# Antibody recognition of a group 1 truncated hemoglobin: a pocket beside an acidic loop

The target is a group 1 truncated hemoglobin from Halobacteria, one of a family of small heme-binding proteins. The site asks two different things of a binder. One part is a greasy, largely aromatic pocket, which calls for nonpolar side chains that fill space. Beside it runs a polar loop rich in aspartate, which calls for hydrogen bonds and positive charge. The binder is an antibody Fv, with VH and VL chains numbered sequentially.

Structures and outcomes here are both computed; no binding has been measured.

Target sequence: MASQSIFERIGGRDAVDAVVSDFYDRVLDDPVLEPYFEATDMDQLRSHQAQFISAVAGGPVDYDGDDMQTAHEGMGITEDAFANVATHLEAALRENGVPDDDVEAILTEVAAMEDDIVEA

Starting design: VH: EVQLVESGGGLVQPGGSLRLSCAASGFDFEWYDMHWVRQAPGKGLEWVASIDGYSGSTSYADSVKGRFTISADTSKNTAYLQMNSLRAEDTAVYYCAREKQNLSLVVGGKHYLAYWGQGTLVTVSS VL: DIQMTQSPSSLSASVGDRVTITCRASQSIGNNLAWYQQKPGKAPKLLIYSASYLQSGVPSRFSGSRSGTDFTLTISSLQPEDFATYYCQQSSSLSGGLTFGQGTKVEIK

Predicted complex (target, then binder):
Amino acid sequence: MASQSIFERIGGRDAVDAVVSDFYDRVLDDPVLEPYFEATDMDQLRSHQAQFISAVAGGPVDYDGDDMQTAHEGMGITEDAFANVATHLEAALRENGVPDDDVEAILTEVAAMEDDIVEA
Amino acid sequence: EVQLVESGGGLVQPGGSLRLSCAASGFDFEWYDMHWVRQAPGKGLEWVASIDGYSGSTSYADSVKGRFTISADTSKNTAYLQMNSLRAEDTAVYYCAREKQNLSLVVGGKHYLAYWGQGTLVTVSS
Amino acid sequence: DIQMTQSPSSLSASVGDRVTITCRASQSIGNNLAWYQQKPGKAPKLLIYSASYLQSGVPSRFSGSRSGTDFTLTISSLQPEDFATYYCQQSSSLSGGLTFGQGTKVEIK
């Protein structure tokens, strides 16, 4: 019997999809963040973000792509933008009923990526 | 080991229909974007259609919109390309391809086609 | 729509030559560019992704670079197995779809 991942505990794919939908609604209302997503295919972005959150939560994603620095290179993401992203992700997780310990685990993993994602 | 195997190509008359299959092994379609890319004899590569295996969202090249439909059956780990109202200019080798997975928190996906099938030939001729 | 203009359309070179192929995007695409190699009768093979990163298993004589909207694939010392057609490709978060360059055929002199 495999140990239960955060992904399984919070409700699997349906839970992640709800969190991501809420997250991107908040992000698009944020004037610091909205310009990063201008003219973006939102369905594709939401799908890839759901895959990202599923991977961070220990879901069944077999990641074989780039490291975080390579994936975000050239985007010009600032410290403020990253902080706002993390804030909105936290809010989306909590609003969708994710338990406090699981929220903190997910956010800790995302925070560990800051140096790879943020460009000066 | 990731493998993609196309099938269903053949000779068809103009106005006819054909369905291509792309059977995948070594990964689950549900977590990846899949693409059809074609190459007319002696010509370059042309993207045809894509499907997001996670959401089912699809996109198409203008040259095939309204005539071709991409779909996937995750229970069979297989993507399909339904080609209707075929024309001579659709004559090509059709490849299916899977991209490198790209996780991005802030920016839309980057699509790099790391895995390709062998291709299947479609000939549209009277 | 983003146009990818690839040059030259063909070239002839000798084993050991340095070969350079250029791809220009009609607008900024950042580093969102890949290079592929295709040998006759075979599927394309990914060489370079994110403009400059080598795909696993690709020899180090291949390299990619970017200057603005101009992208370059370089083969530092051409080998007999490098006879192929090379394609650049972008995908944009701004529009659905992937766009390939027209291809560059590399022939041995």

In the starting model, VH does most of the work. The long CDR-H3 reaches the pocket around target Y36, F37, F52 and V85, while VH R98 forms a salt bridge with target D64. CDR-H1 and CDR-H2 cover target R13, S47, Q51 and the P60–D62 stretch. VL touches the edge, mainly through Y49 and Y53 near target D66 and E73. Each variant below is compared with the parent sequence, meaning the best design so far.

## The CDR-H3 tip at the aromatic pocket

The first variant joins two changes at the tip of CDR-H3, VH V106F/V107P, and is predicted to improve binding. V106 packs on target Y36, F37 and I77; F106 keeps all three and adds A81 and V85. V107 packs on target M75, whereas P107 packs on Y36, F37, T40 and L45. The larger aromatic ring probably fills more of the greasy pocket, but the two changes are not separated, so neither can claim the gain. Both carry forward into the parent sequence.

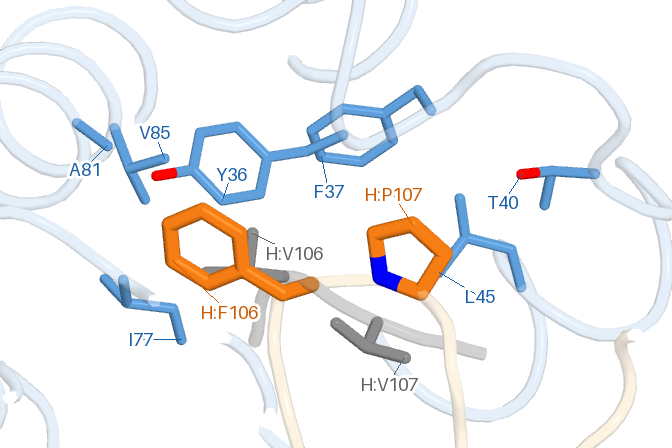
Close-up of VH V106F/V107P with target Y36, F37, T40, L45, I77, A81 and V85; old side chains are gray, new ones orange and target residues blue. Dashes in these pictures mark polar contacts in a single prediction; the description keeps to bonds found in a majority of the models.

VH Q101H/P107Y comes next, and its predicted effect is negative. Q101 packs on target Y63 and its side chain hydrogen-bonds to the backbone of D64; H101 keeps only the packing. Y107 gives up target Y36 and F37, holds T40 and L45, and adds packing on Q44 and H48 with a hydrogen bond to Q44. Trading pocket contacts for polar ones may be unfavorable, though the pair leaves the cause unresolved. The parent sequence keeps Q101 and P107.

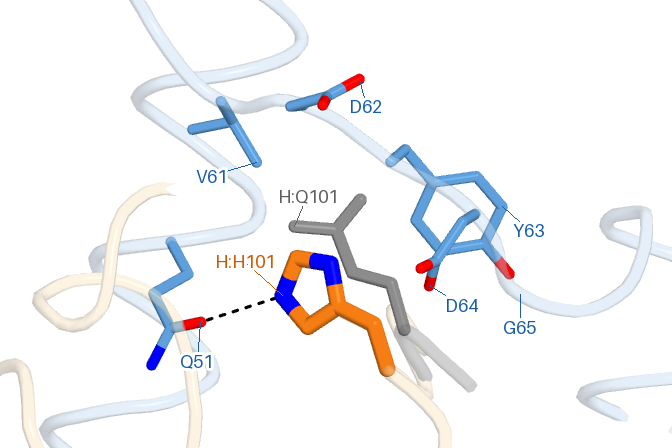
Close-up of VH Q101H with target Q51, V61, D62, Y63, D64 and G65.

## From the VL edge to CDR-H1 and CDR-H2

In CDR-L1, VL N31Q is predicted to be neutral. N31 only grazes target E73, and so does Q31. One extra carbon on a side chain of the same polarity changes little at such a thin contact. The parent sequence is unchanged.

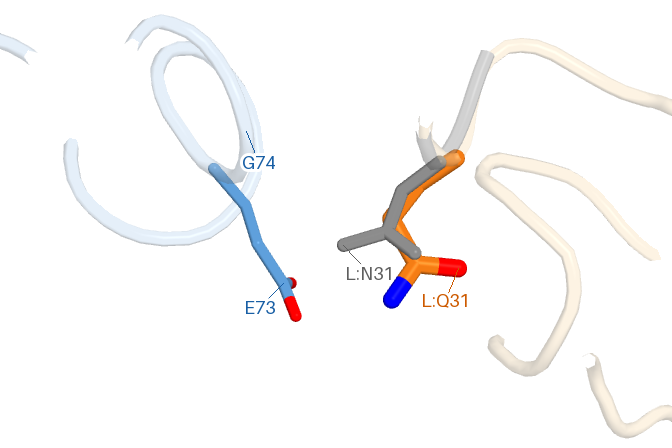
Close-up of VL N31Q with target E73 and G74.

VH W31L/D52N, spanning CDR-H1 and CDR-H2, is predicted to impair binding. W31 packs on target F7, Q51, S54, P60 and V61; L31 packs only on A50, although the backbone hydrogen bond to Q51 survives. D52 hydrogen-bonds to target S47, while N52 turns to the backbone of D43. Neighbors shift too: Y32 loses its hydrogen bond to the D62 backbone, D33 its bond to H48, and R98 its salt bridge with D64. The smaller L31 probably covers less surface, but the contribution of each change remains open. W31 and D52 stay.

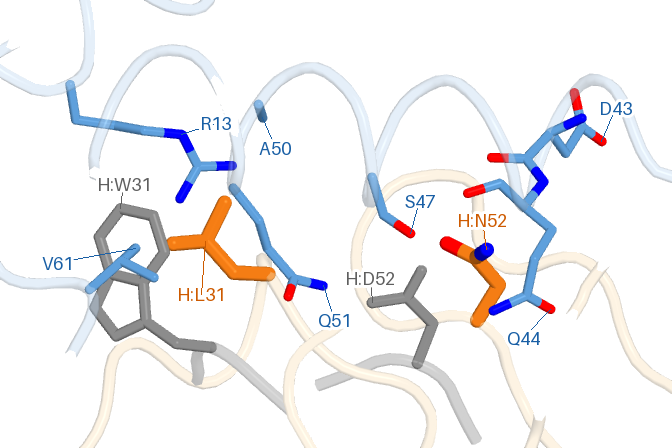
Close-up of VH W31L/D52N with target R13, D43, Q44, S47, A50, Q51 and V61.

## CDR-H3 from the pocket to the acidic loop

VH F106I tests the pocket position alone, and it is predicted to be deleterious. I106 still packs on target Y36, F37, I77 and V85, and it gains M75 and a backbone hydrogen bond to H72, but it loses A81. Next to it, VH L105 gives up target F23, Q49 and I53 for F82 and I117. Isoleucine is nonpolar but smaller than phenylalanine and not aromatic, which may leave the pocket less well filled. F106 remains in the parent sequence.

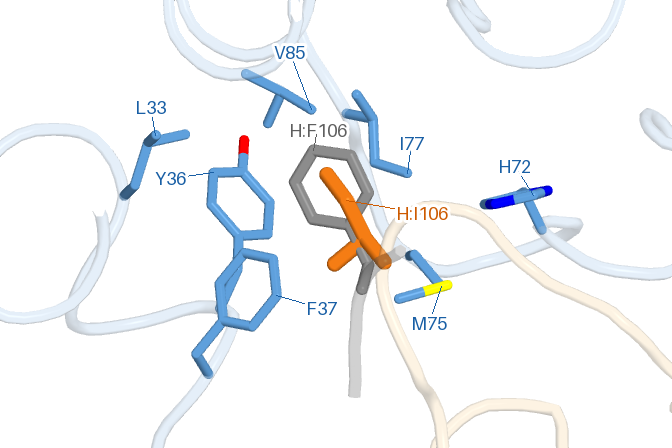
Close-up of VH F106I with target L33, Y36, F37, H72, M75, I77 and V85.

With VH P107L, the model again shows a predicted loss. P107 packs on target Y36, F37, T40 and L45; L107 leaves all four and packs on M75 instead. F106 also loses target F37 and A81 while gaining H72 and M75. Leucine is greasy enough for this site, so the likelier problem is where it ends up rather than its polarity. P107 is kept.

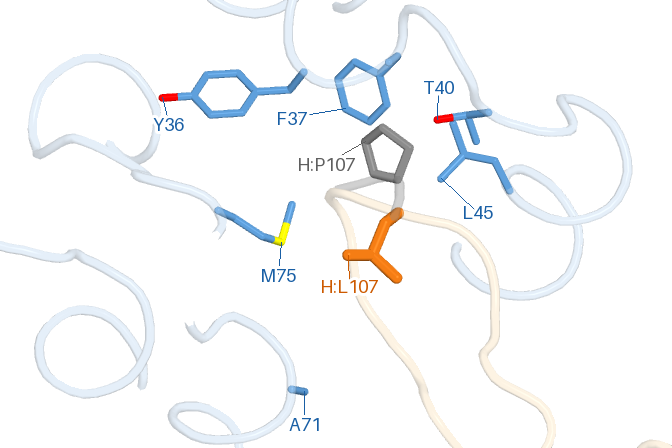
Close-up of VH P107L with target Y36, F37, T40, L45, A71 and M75.

Nearer the acidic loop, VH Q101L has a predicted effect close to zero. Q101 loses its packing on target Y63 and its side-chain hydrogen bond to the D64 backbone, and L101 packs on Q51 and V61 instead. VH D33 also loses its hydrogen bond to target H48. The new nonpolar contacts may offset the lost polar ones. Q101 stays in the parent sequence.

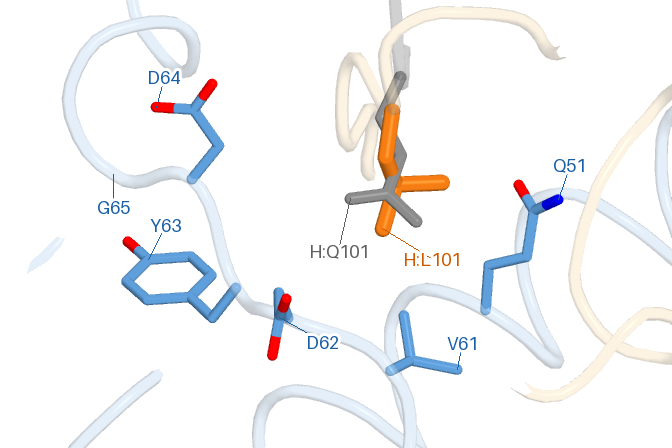
Close-up of VH Q101L with target Q51, V61, D62, Y63, D64 and G65.

## The far side of CDR-H3 and CDR-H1

VH H111R is predicted to be beneficial. The contacts do not explain why: H111 lies only lightly against target Q44 and H48, R111 only lightly against Q44, and VH W31 even loses its packing on F7. R111 joins the parent sequence with its cause unknown.

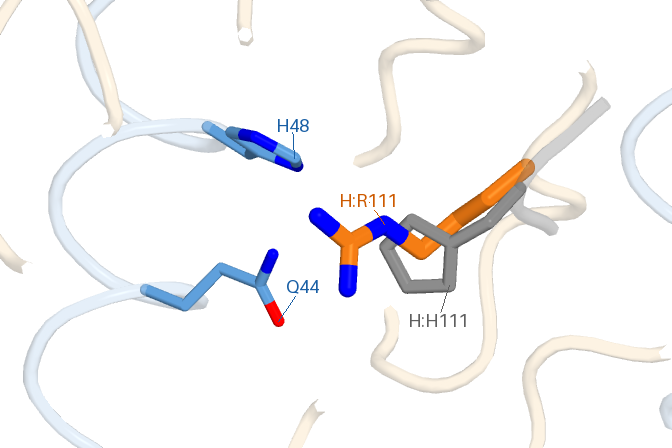
Close-up of VH H111R with target Q44 and H48.

In CDR-H1, VH Y32H also shows a predicted gain. Y32 hydrogen-bonds to the backbone of target D62; H32 loses that bond and makes only slight contact with Q51, D62 and D64. Meanwhile, the side chain of VH W31 gains a hydrogen bond to the P60 backbone. Histidine can carry positive charge, which might suit the nearby aspartates, but the contacts alone do not account for the gain. H32 carries forward.

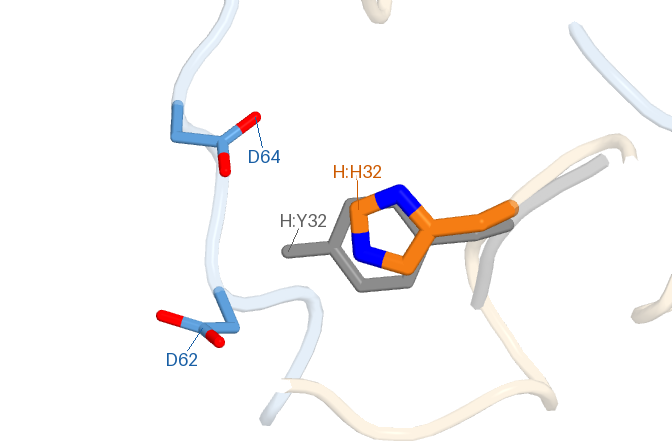
Close-up of VH Y32H with target D62 and D64.

## The middle of CDR-H3 and CDR-L3

VH S104F/F106L is predicted to impair binding. S104 hydrogen-bonds to target H72 and packs on it; F104 packs on A71 and H72 without the hydrogen bond. L106 retains target Y36, F37, I77 and V85 but drops A81, and VH L105 loses its packing on F23 and Q49. The lost polar contact and the smaller pocket residue could each contribute, and this variant cannot separate them. S104 and F106 stay.

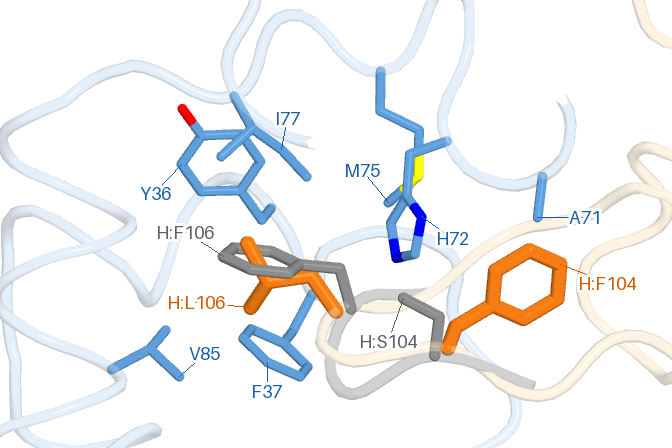
Close-up of VH S104F/F106L with target Y36, F37, A71, H72, M75, I77 and V85.

For VL S95T, in CDR-L3, no real change in binding is predicted. S95 has no lasting contact with the target, and T95 merely brushes D41. A small polar residue replaces another at a place the target hardly reaches. The parent sequence keeps S95.

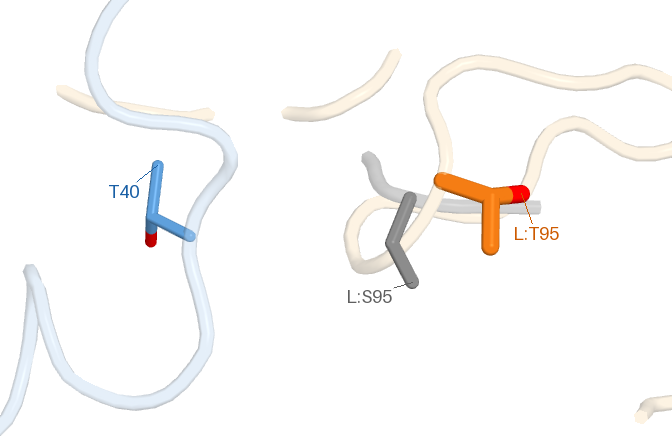
Close-up of VL S95T with target T40.

VH L103W and VL S95G are changed together, and the predicted effect is negative. W103 keeps the packing of L103 on target H48, Q51, F52 and Y63 and adds V61. G95, like S95, makes no lasting contact. However, VH L105 loses target F23, Q49 and I53. The bulk of tryptophan may disturb its neighbor, although the pairing means the loss cannot be firmly assigned to L103W. Neither change is carried forward.

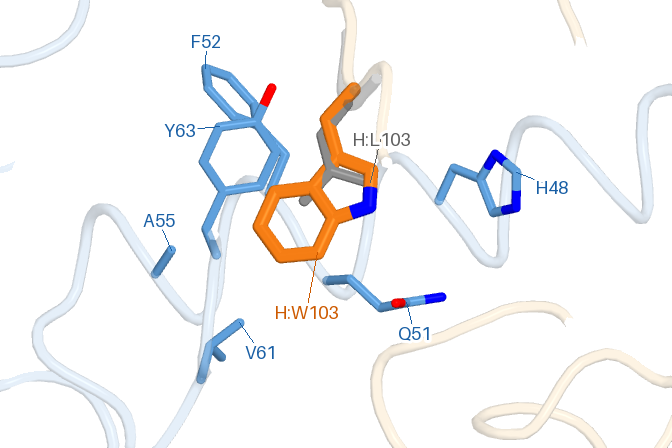
Close-up of VH L103W with target H48, Q51, F52, A55, V61 and Y63.

## CDR-H2 and CDR-L1

VH Y54E is predicted to be strongly deleterious. Y54 packs on target R13, D17, S47, A50 and Q51, its side chain hydrogen-bonds to D17, and its backbone hydrogen-bonds to R13. E54 forms a salt bridge with R13 and a hydrogen bond to S47, but of the packing only that on R13 remains. It also sets a negative charge close to D17. That repulsion, with the lost aromatic packing, probably outweighs the new salt bridge. Y54 stays in place.

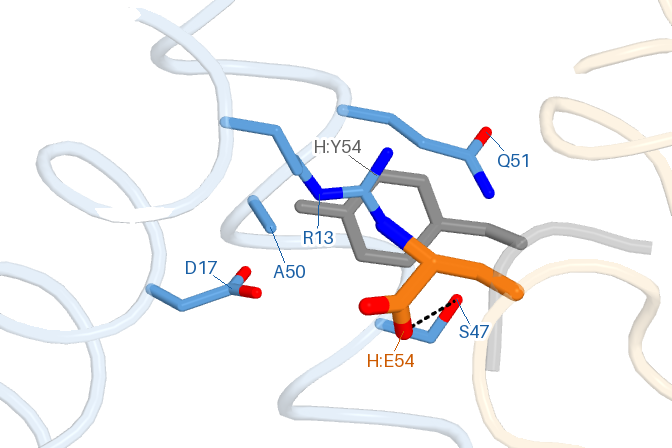
Close-up of VH Y54E with target R13, D17, S47, A50 and Q51.

Back in CDR-L1, VL N31A is predicted to be neutral. N31 lightly touches target E73 and G74, and A31 has no lasting contact. So little is lost that little change would be expected. N31 remains.

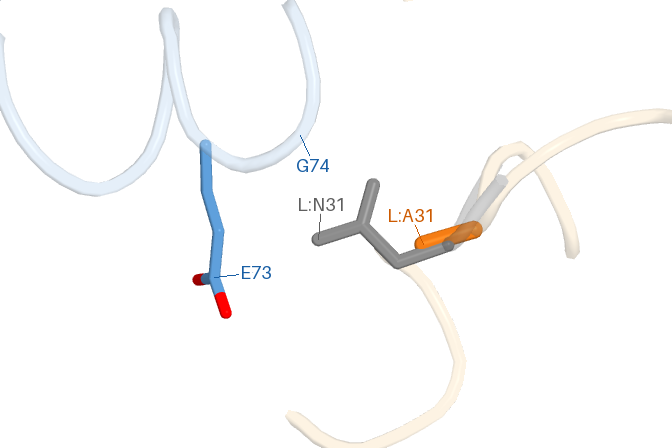
Close-up of VL N31A with target E73 and G74.

The same position takes a positive charge in VL N31K, and binding is again predicted to be about the same. K31 forms a salt bridge with target E73, where N31 had only a light touch. The charges match, but any benefit may be cancelled by the cost of burying them or holding a flexible lysine still. The parent sequence retains N31.

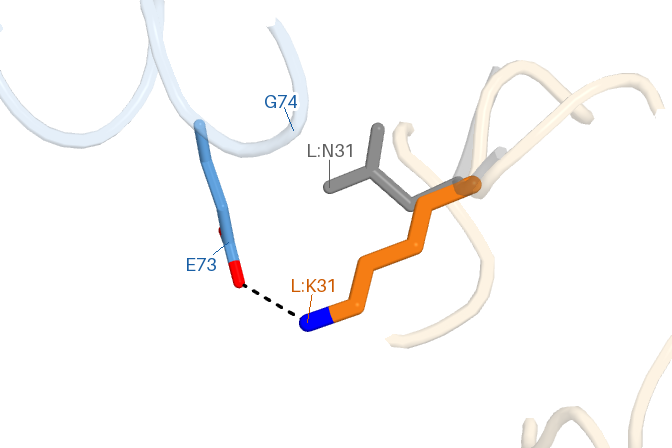
Close-up of VL N31K with target E73 and G74.

## The acidic loop

VH Q101N/Y115R, both in CDR-H3, is predicted to improve binding. Q101 hydrogen-bonds to the backbone of target D64; the side chain of N101 reaches the backbones of D62, D64 and G65 and still packs on Y63. Y115 makes slight contact with target D64, while R115 has no lasting contact. VH H32 also gains a hydrogen bond to the D62 backbone, though VL Y49 loses its bond to D66 and VL L94 its packing on A39. The richer polar contacts of N101 are a plausible reason, but R115 was not tested apart from it. Both changes enter the parent sequence.

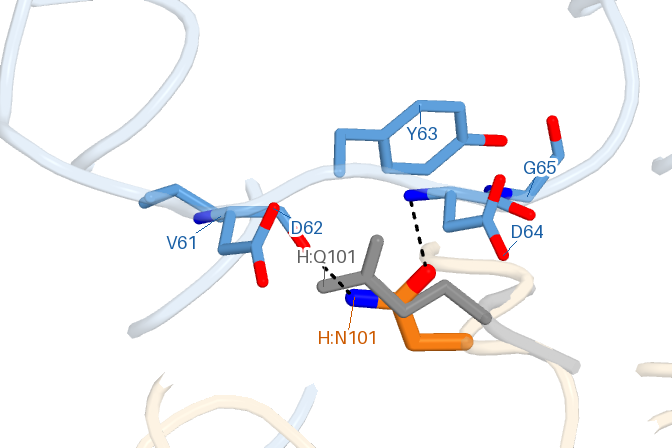
Close-up of VH Q101N with target V61, D62, Y63, D64 and G65.

## The assembled interface

This parent sequence is the best overall, with a large predicted gain over the starting design. It carries VH Y32H, Q101N, V106F, V107P, H111R and Y115R; VL is unchanged.

Final design: VH: EVQLVESGGGLVQPGGSLRLSCAASGFDFEWHDMHWVRQAPGKGLEWVASIDGYSGSTSYADSVKGRFTISADTSKNTAYLQMNSLRAEDTAVYYCAREKNNLSLFPGGKRYLARWGQGTLVTVSS VL: DIQMTQSPSSLSASVGDRVTITCRASQSIGNNLAWYQQKPGKAPKLLIYSASYLQSGVPSRFSGSRSGTDFTLTISSLQPEDFATYYCQQSSSLSGGLTFGQGTKVEIK

Its modelled interface is confident. F106 and P107 occupy the pocket, N101 and H32 bond to the acidic loop, and VH K100 forms a salt bridge with target D66.

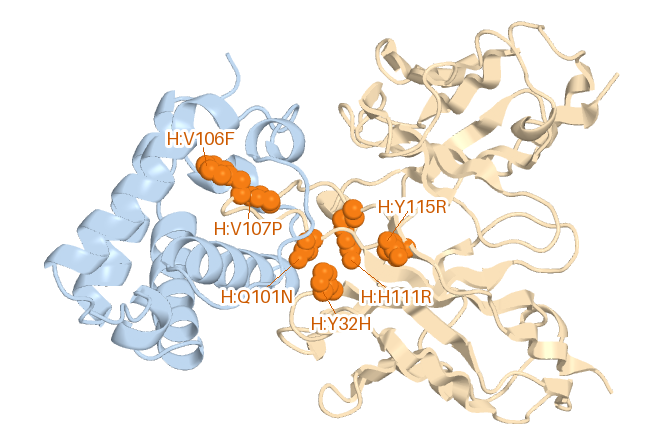
The whole final complex, with the target pale blue, the binder pale orange and side chains that differ from the start shown as orange spheres.

## What this target wants from a binder

The predictions favor a large aromatic side chain at VH 106, set against target Y36, I77, A81 and V85. Isoleucine alone is predicted to be worse there; valine and leucine were tested only alongside other changes. At VH 107 they favor proline over leucine, and the paired results with valine and tyrosine agree without proving the point. VH L105 deserves protection: every variant in which it loses target F23 is predicted to bind less well, though always alongside other shifts.

VH Y54 is the clearest position to preserve. It combines aromatic packing with hydrogen bonding around target R13 and D17, and an acid there should be avoided. Keeping VH W31, D52, L103 and S104 is also prudent, though the evidence against their replacements comes from paired changes.

Facing target D62–D66, the predictions favor side chains that can hydrogen-bond to the loop's backbone, with asparagine at VH 101 the leading example. Leucine is tolerated there, so a hydrogen bond at 101 is not strictly required. Histidine at VH 32 and arginine at VH 111 are favored for reasons the contacts leave unclear. VL 31 and 95 appear permissive: glutamine, alanine and lysine at 31, and threonine at 95, all leave predicted binding about the same. A new salt bridge at the edge is therefore no assurance of a gain.